# Reviewing a minibinder against a DUF433 protein

The surface covered by this binder was mostly helical, with a few short loops and a mixture of hydrophobic and charged side chains. It belonged to a bacterial DUF433 domain-containing protein, of which the sequence here may be a single domain.

Target sequence: MQFARITTNPQKMGGVPCIRSLRIPVTTVFGMFADGMRDQEILQALPDLEAEDIQEVLQYVATTLRVNSEAQGLKEVVQQTVKETMNNVLKKEKITFLNL

Starting binder sequence: SKREKRQMNKIYDALDELVDDIVEILNEVGDDEDKQIAKALREFFDEVEKEGKKKDDKKTRKLFRKFVRILMALLNVLFQ

In silico complex, binder last:
């Protein structure tokens, strides 16, 4: 019980985890990271959020992954996704790591 | 600002823990290919963190985005 800022309600938004009493799903915040937004930009775009909300979202994702780590198919998704992303990095971005 | 830098460090700390969990999954149930992937993922995140803490520019944001897309693919499996 370490996610005081994450709520689930089966009668609300299909039961998806949301941030506090806001209508902002956890996956919305994580998707903003995946679009390249940093935490400061997310807070500007969604001013009802707090910095601690964003931190707790990431911890919640980590715990959810750990709890579901033995789910069938998860290993294959991780393998395929990491392999594809790393291949792209090795092809196009390998030298630019050194220039960052 | 000090507060922005502390927030950034906490974000990277949370991502580091998530990478540890993924690496642990791959190492516990995986074959040699899975363990190579786990090592590559750990090295990728370590580079993303190191470069992102040094400089916040177009190149480091691109690295961060690519890394987070791996995590987003995992989230889509978990929440579908």
């Amino acid at each position: 019980m370490q996610f005081a800022r994450i709520t689930t309600n089966p009668q609300k938004m299909g039961g998806v985890p949301c941030i506090r009493s806001l209508r902002i799903p956890v996956t919305t915040v994580f998707g903003m990271f995946a679009d390249g937004m940093r935490d400061q930009e997310i807070l500007q775009a969604l001013p009802d959020l707090e910095a601690e909300d964003i931190q707790e979202v990431l911890q919640y994702v980590a715990t959810t992954l750990r709890v579901n780590s033995e789910a069938q198919g998860l290993k294959e998704v991780v393998q395929q996704t990491v392999k594809e992303t790393m291949n792209n990095v090795l092809k196009k971005e390998k030298i630019t790591f050194l220039n960052l | 600002s000090k507060r922005e830098k502390r927030q950034m460090n906490k974000i990277y700390d949370a991502l580091d823990e998530l990478v540890d969990d993924i690496v642990e999954i791959l190492n516990e149930v995986g074959d040699d290919e899975d363990k190579q992937i786990a090592k590559a993922l750990r090295e990728f995140f370590d580079e993303v963190e190191k470069e992102g803490k040094k400089k916040d520019d177009k190149k480091t944001r691109k690295l961060f985005r690519k890394f987070v897309r791996i995590l987003m693919a995992l989230l889509n499996v978990l929440f579908q």

All structures and outcomes here came from computational prediction, and none was measured in a laboratory. The starting design, an 80-residue minibinder, could not be placed on the target with confidence. Each candidate made one or more swaps in the binder and was compared with the running best.

## Helix 1 and positions around it

For the binder in complex with the target, N9→E + I25→A + L74→V was predicted to reduce affinity. Two swaps shrank hydrophobic side chains and the other added a charge. Neither design had a reliable pose, so contacts could not explain the result. The starting design remained the running best.

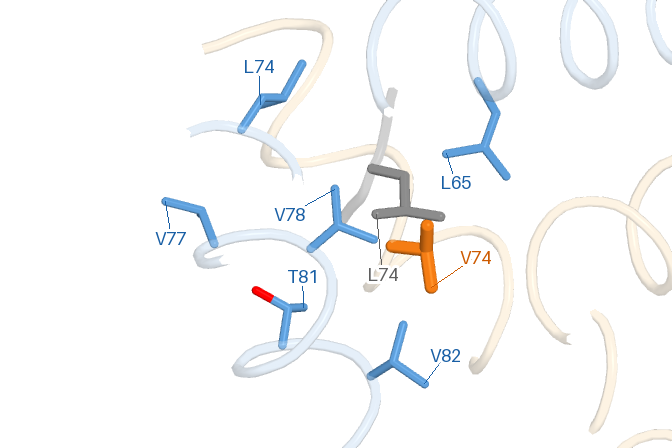
Binder L74→V near target L74, V77 and V78, with the old side chain gray, the new one orange and target residues blue. Dashes in these pictures mark polar contacts in a single prediction; only those that persist from model to model count as bonds in the text.

When V29→E + D57→W was applied, predicted contact with the target weakened. This put a charge in helix 1 and a bulky ring in a loop. The binder's placement was still too uncertain to interpret, and both swaps were dropped.

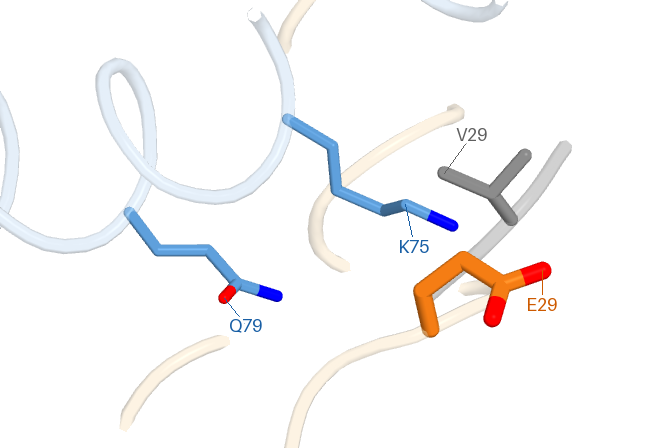
Binder V29→E with target K75 and Q79.

Once the binder took on D21→T, its predicted engagement was greatly enhanced. A confident pose appeared, with this helix 1 threonine resting against target L65 and R66 and hydrogen bonding to R66. Threonine offers both a methyl group and a hydroxyl, which may suit a spot between leucine and arginine better than a charged aspartate does. This became the running best.

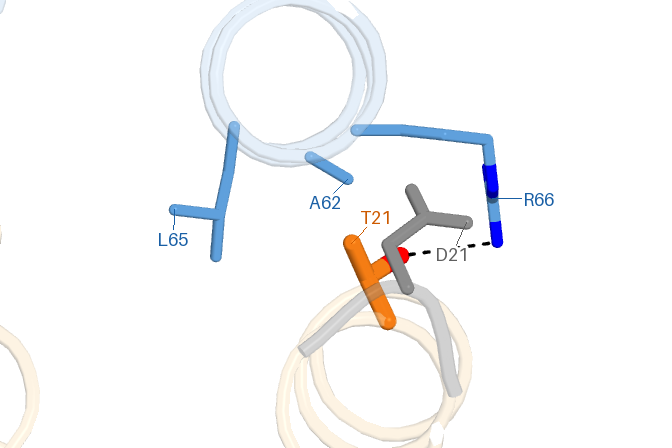
Binder D21→T with target A62, L65 and R66.

## Helix 3 and the terminal loop

Grafting E47→K + V68→L onto the running best loosened its predicted grip. In helix 3, valine had lain against target F33 and A34, whereas leucine reached only F33, perhaps because the longer side chain fitted less closely. Binder position 47 merely shifted a glancing contact from target F97 to I95. Neither swap was kept.

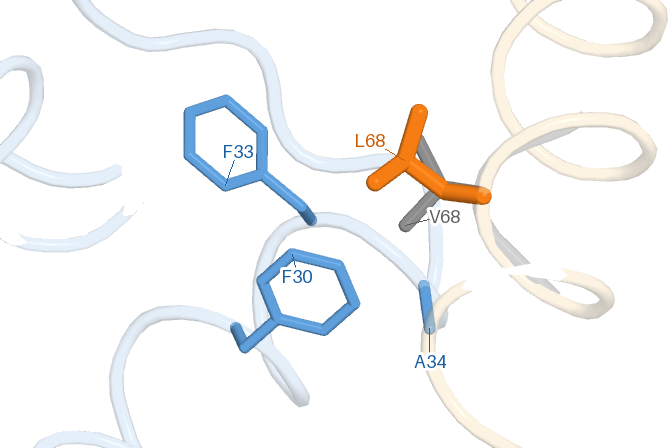
Binder V68→L with target F30, F33 and A34.

The F79→D variant was predicted to lose a great deal of affinity. From the binder's terminal loop, phenylalanine had nestled among target P17, T27, Y60, V61 and T64, while aspartate held no lasting contact. A short, charged side chain was probably a poor substitute for a ring in this largely nonpolar pocket. The phenylalanine stayed.

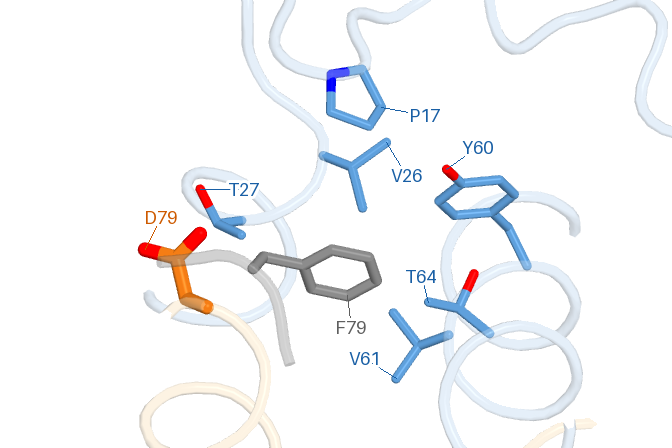
Binder F79→D with target P17, T27, Y60, V61 and T64.

With L18→I + K66→Q applied, modelled contact strengthened. Isoleucine in helix 1 kept target V61 and A62 but gave up F30. Glutamine in helix 3 stayed against target V89 and E93, without lysine's salt bridge to E93. Those losses did not explain the gain, though new packing of binder L26 on target V78 and binder A40 on target L100 may have helped. Both swaps were carried forward.

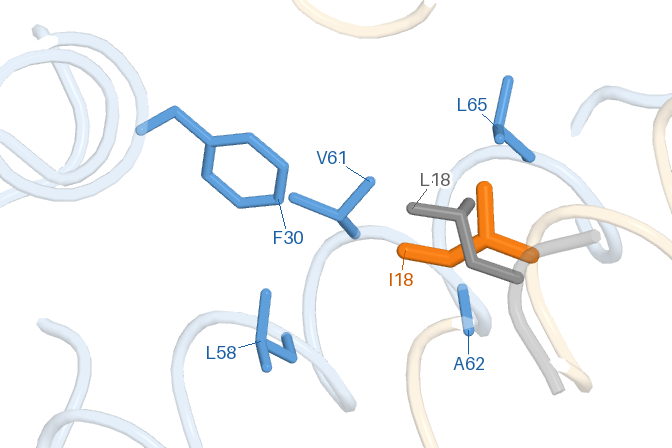
Binder L18→I with target F30, V61, A62 and L65.

When the binder took on Q36→I + F64→M + A73→V, its predicted engagement was impaired. Methionine lost the contact that phenylalanine had made with target F33, and binder E28 lost its salt bridge to target K75. Valine sat more firmly on target T81 than alanine had, while position 36 still only grazed target L100. The missing ring was a plausible cause, and the set was discarded.

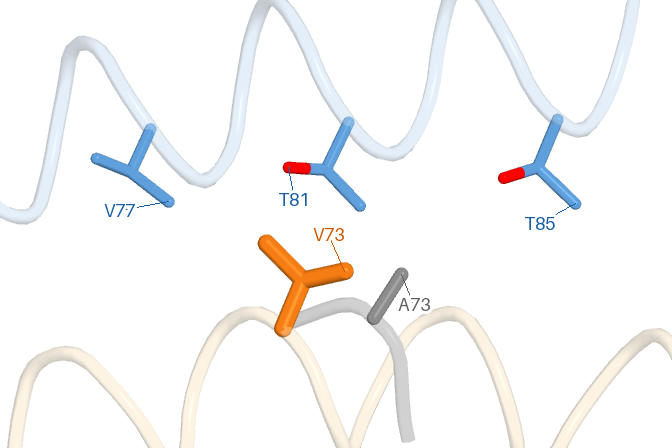
Binder A73→V with target V77, T81 and T85.

Grafting on N76→D left the predicted grip about the same. Neither side chain at this helix 3 position touched the target consistently, which probably explained why the added charge mattered little. The running best stood.

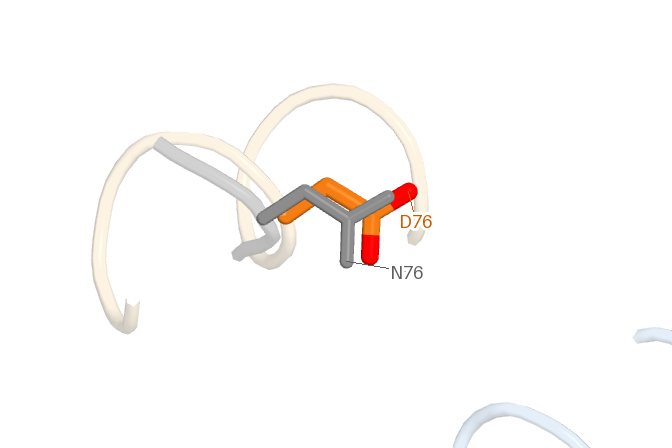
Binder N76→D, with no target residue close enough to draw.

In complex with the target, T21→D + M72→G was a sharply affinity-reducing change in the predictions. Methionine in helix 3 had covered target T27, F30 and G31, but glycine only brushed F30 and A34. The restored aspartate still lay on target L65 and R66, so the visible damage was mainly at position 72. Since threonine had earlier outperformed aspartate, both swaps may have contributed, and neither was kept.

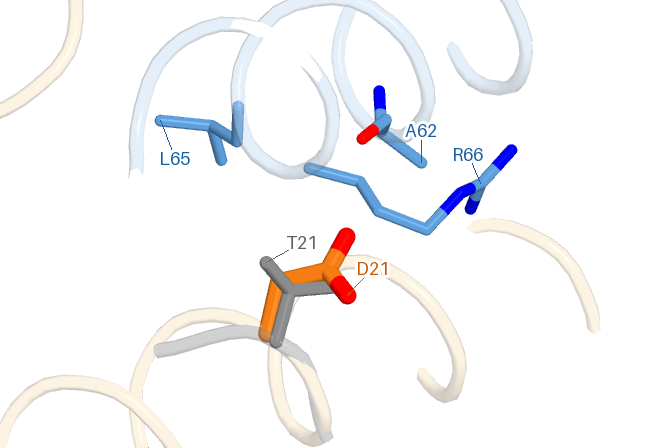
Binder T21→D with target A62, L65 and R66.

## Helix 2 and the flanking contacts

When E33→Y + Q36→K was applied, computed contact persisted essentially unchanged. Tyrosine in helix 2 kept the packing on target K83 and exchanged glutamate's salt bridge there for a hydrogen bond to target N87, possibly an even trade. Lysine only skimmed target N99 and L100. The pair was not adopted.

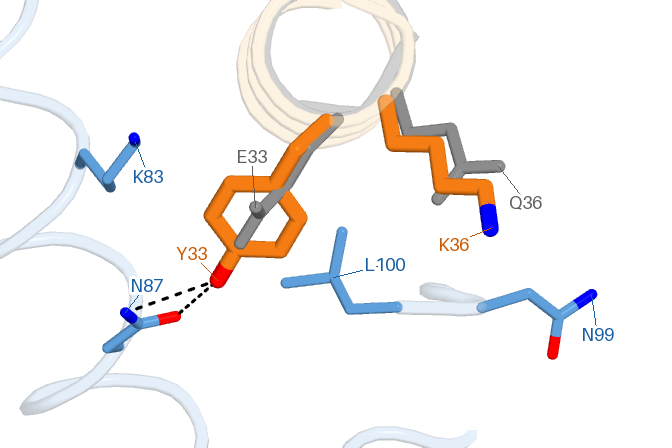
Binder E33→Y + Q36→K with target K83, N87, N99 and L100.

Taking on Q7→I + I70→E + F79→L impaired the binder's expected engagement. Isoleucine in helix 1 settled on target A51, but glutamate at position 70 kept only V89 from the target's T85, M86 and V89 patch. Leucine at position 79 retained just target T64, suggesting that hydrophobicity alone could not replace the ring. The cost could not be divided among the swaps, and all were dropped.

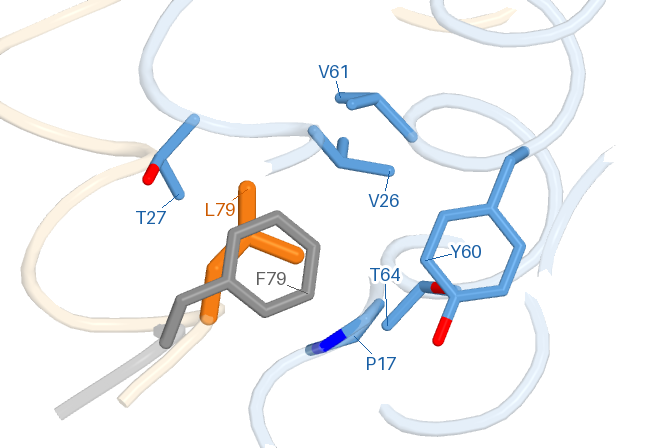
Binder F79→L with target P17, T27, Y60, V61 and T64.

## The faces of helices 1 and 3

Grafting I25→E + R69→A onto the running best greatly loosened its modelled grip. Isoleucine had spanned target S69, K75 and V78, whereas glutamate held only S69, albeit with a hydrogen bond. Alanine lost arginine's packing on target A34 and its hydrogen bond to that residue's backbone. Thinning the contacts on both helices probably accounted for the drop, and the running best was retained.

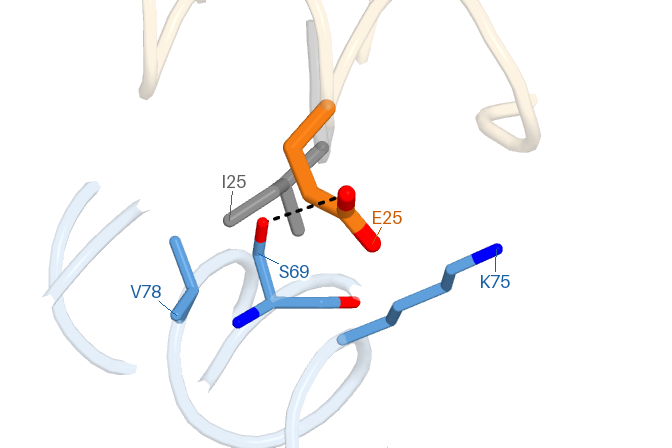
Binder I25→E with target S69, K75 and V78.

The I18→V + F64→I variant was predicted to reduce affinity severely. Valine, one carbon smaller, kept target A62 but no longer reached V61. Isoleucine at position 64 lay against target R38 instead of F33. Both new side chains were hydrophobic, so reach and shape seemed to be the problem. Neither went forward.

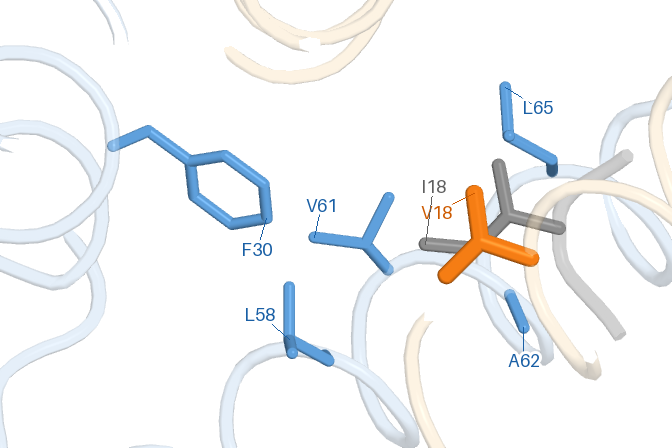
Binder I18→V with target F30, V61, A62 and L65.

With E24→V + F64→M applied, predicted contact weakened. Position 24 had no stable partner before or after, while methionine again failed to hold target F33. This added to the case for an aromatic ring at position 64, although that swap was never tested alone. The pair was set aside.

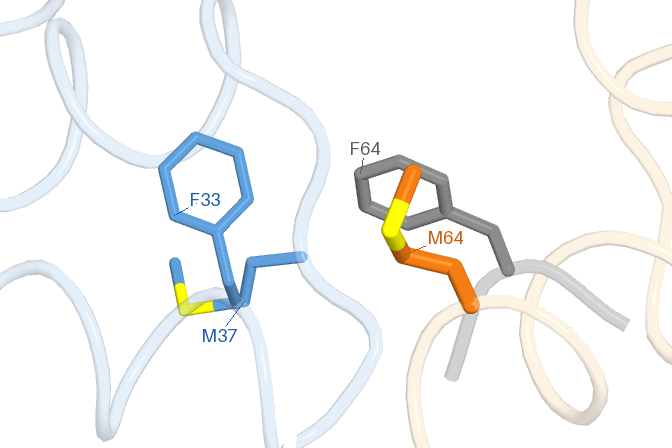
Binder F64→M with target F33 and M37.

When the binder took on R65→K + I70→V, its predicted engagement was enhanced. Both helix 3 residues covered less of the target: lysine kept D35 and G36 but left A34, and valine kept T85 and M86 but left V89. Elsewhere, binder I18 gained target L65 and binder L78 gained target L74, so the smaller side chains may have let the helices settle differently. This became the running best.

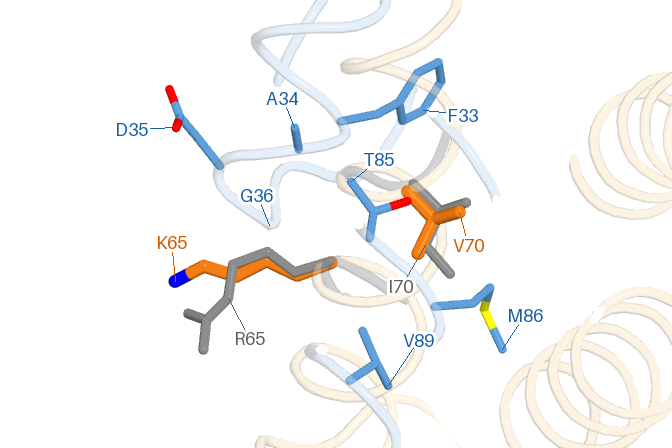
Binder R65→K + I70→V with target A34, D35, G36, T85, M86 and V89.

## Polar edges and neighbouring packing

Grafting on D34→F + I37→V loosened the predicted grip considerably. Aspartate in helix 2 had made a hydrogen bond to target Q79 and a salt bridge to K83, and phenylalanine could only lean against them. Valine kept target K83 but exchanged M86 for V82. Losing the polar pairing, the methionine contact or both could have been responsible, and the swaps were dropped.

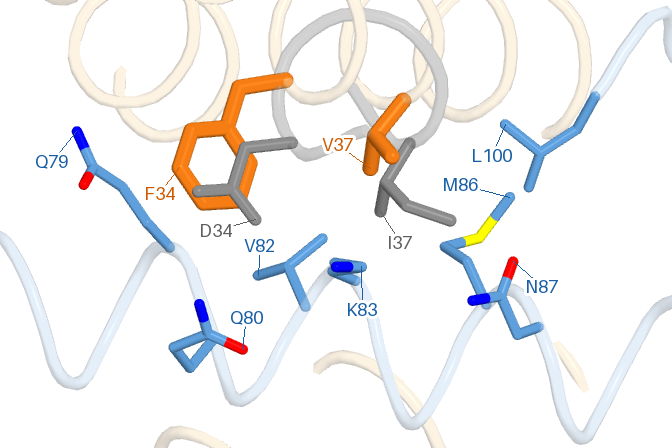
Binder D34→F + I37→V with target Q79, V82, K83 and M86.

For the binder in complex, E28→P was predicted to reduce affinity. Glutamate had formed a salt bridge with target K75, despite sitting near the like charge of target E70. Proline made no lasting contact and may also have distorted helix 1, since binder I18, I22 and V29 each lost a contact. The glutamate stayed.

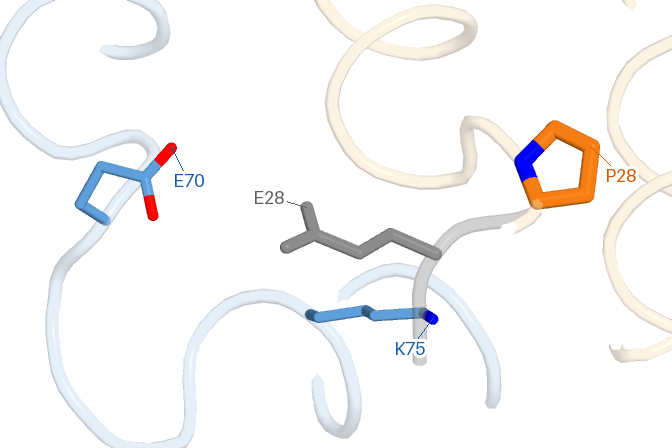
Binder E28→P with target E70 and K75.

When E24→Q + Q36→K + L78→V was applied, computed contact strengthened. In the running best, binder E24 had by then formed a salt bridge with target R66, which glutamine gave up for light contact with S69 and E70. Lysine stayed clear of the target, and position 78 moved from target L74 to L65. Valine may have fitted better there, but the contacts gave no clear explanation. All three swaps were carried forward.

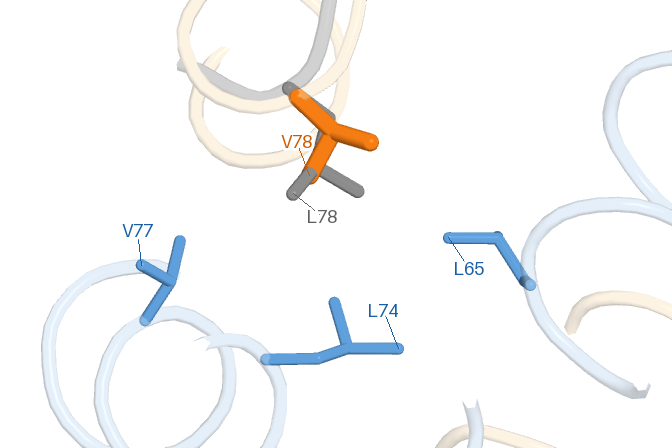
Binder L78→V with target L65, L74 and V77.

Once the binder took on F44→Q, its predicted engagement was badly impaired. The helix 2 ring had rested on target M86 and V89, whereas glutamine lay against target F97 and L98 instead. Binder I22, I25 and L26 also lost contacts, suggesting that the ring helped seat the wider interface. The swap was not kept.

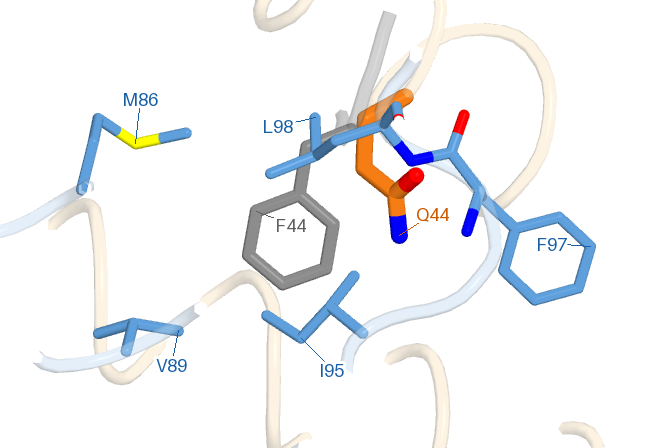
Binder F44→Q with target M86, V89, F97 and L98.

## What the predictions favor on this target

The best design overall carried L18→I + D21→T + E24→Q + Q36→K + R65→K + K66→Q + I70→V + L78→V. It had a confidently modelled interface and was predicted to bind far better than the start.

Final binder sequence: SKREKRQMNKIYDALDEIVDTIVQILNEVGDDEDKKIAKALREFFDEVEKEGKKKDDKKTRKLFKQFVRVLMALLNVVFQ

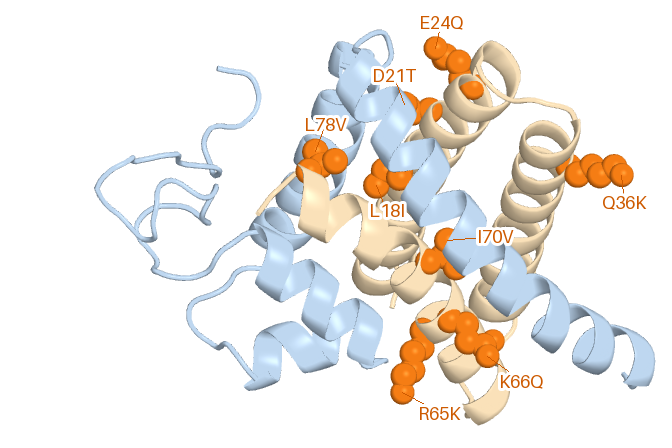
The final complex, with the target pale blue, the binder pale orange and side chains that differ from the start as orange spheres.

The clearest evidence came from single swaps. The predictions favored threonine over aspartate at binder position 21, beside target L65. They also favored phenylalanine at position 79, against target Y60, V61 and T64, and at position 44, against target M86 and V89. At position 28, near target K75, glutamate was preferred to proline.

Combined swaps gave more tentative support to hydrophobic side chains of the appropriate shape: binder I18 on target V61 and A62, I25 on target V78, F64 on target F33, V68 on target F33 and A34, V70 on target T85 and M86, and M72 on target F30. Among polar residues, they supported binder D34 facing target Q79 and K83, and binder R69 beside target A34. Binder positions 33, 36 and 76 appeared more tolerant.

The predictions argued against replacing the interface phenylalanines, putting charges on hydrophobic patches, or introducing glycine or proline at helical contact positions. Salt bridges were not all worth preserving, since those from binder K66 and E24 disappeared in candidates with better predicted binding.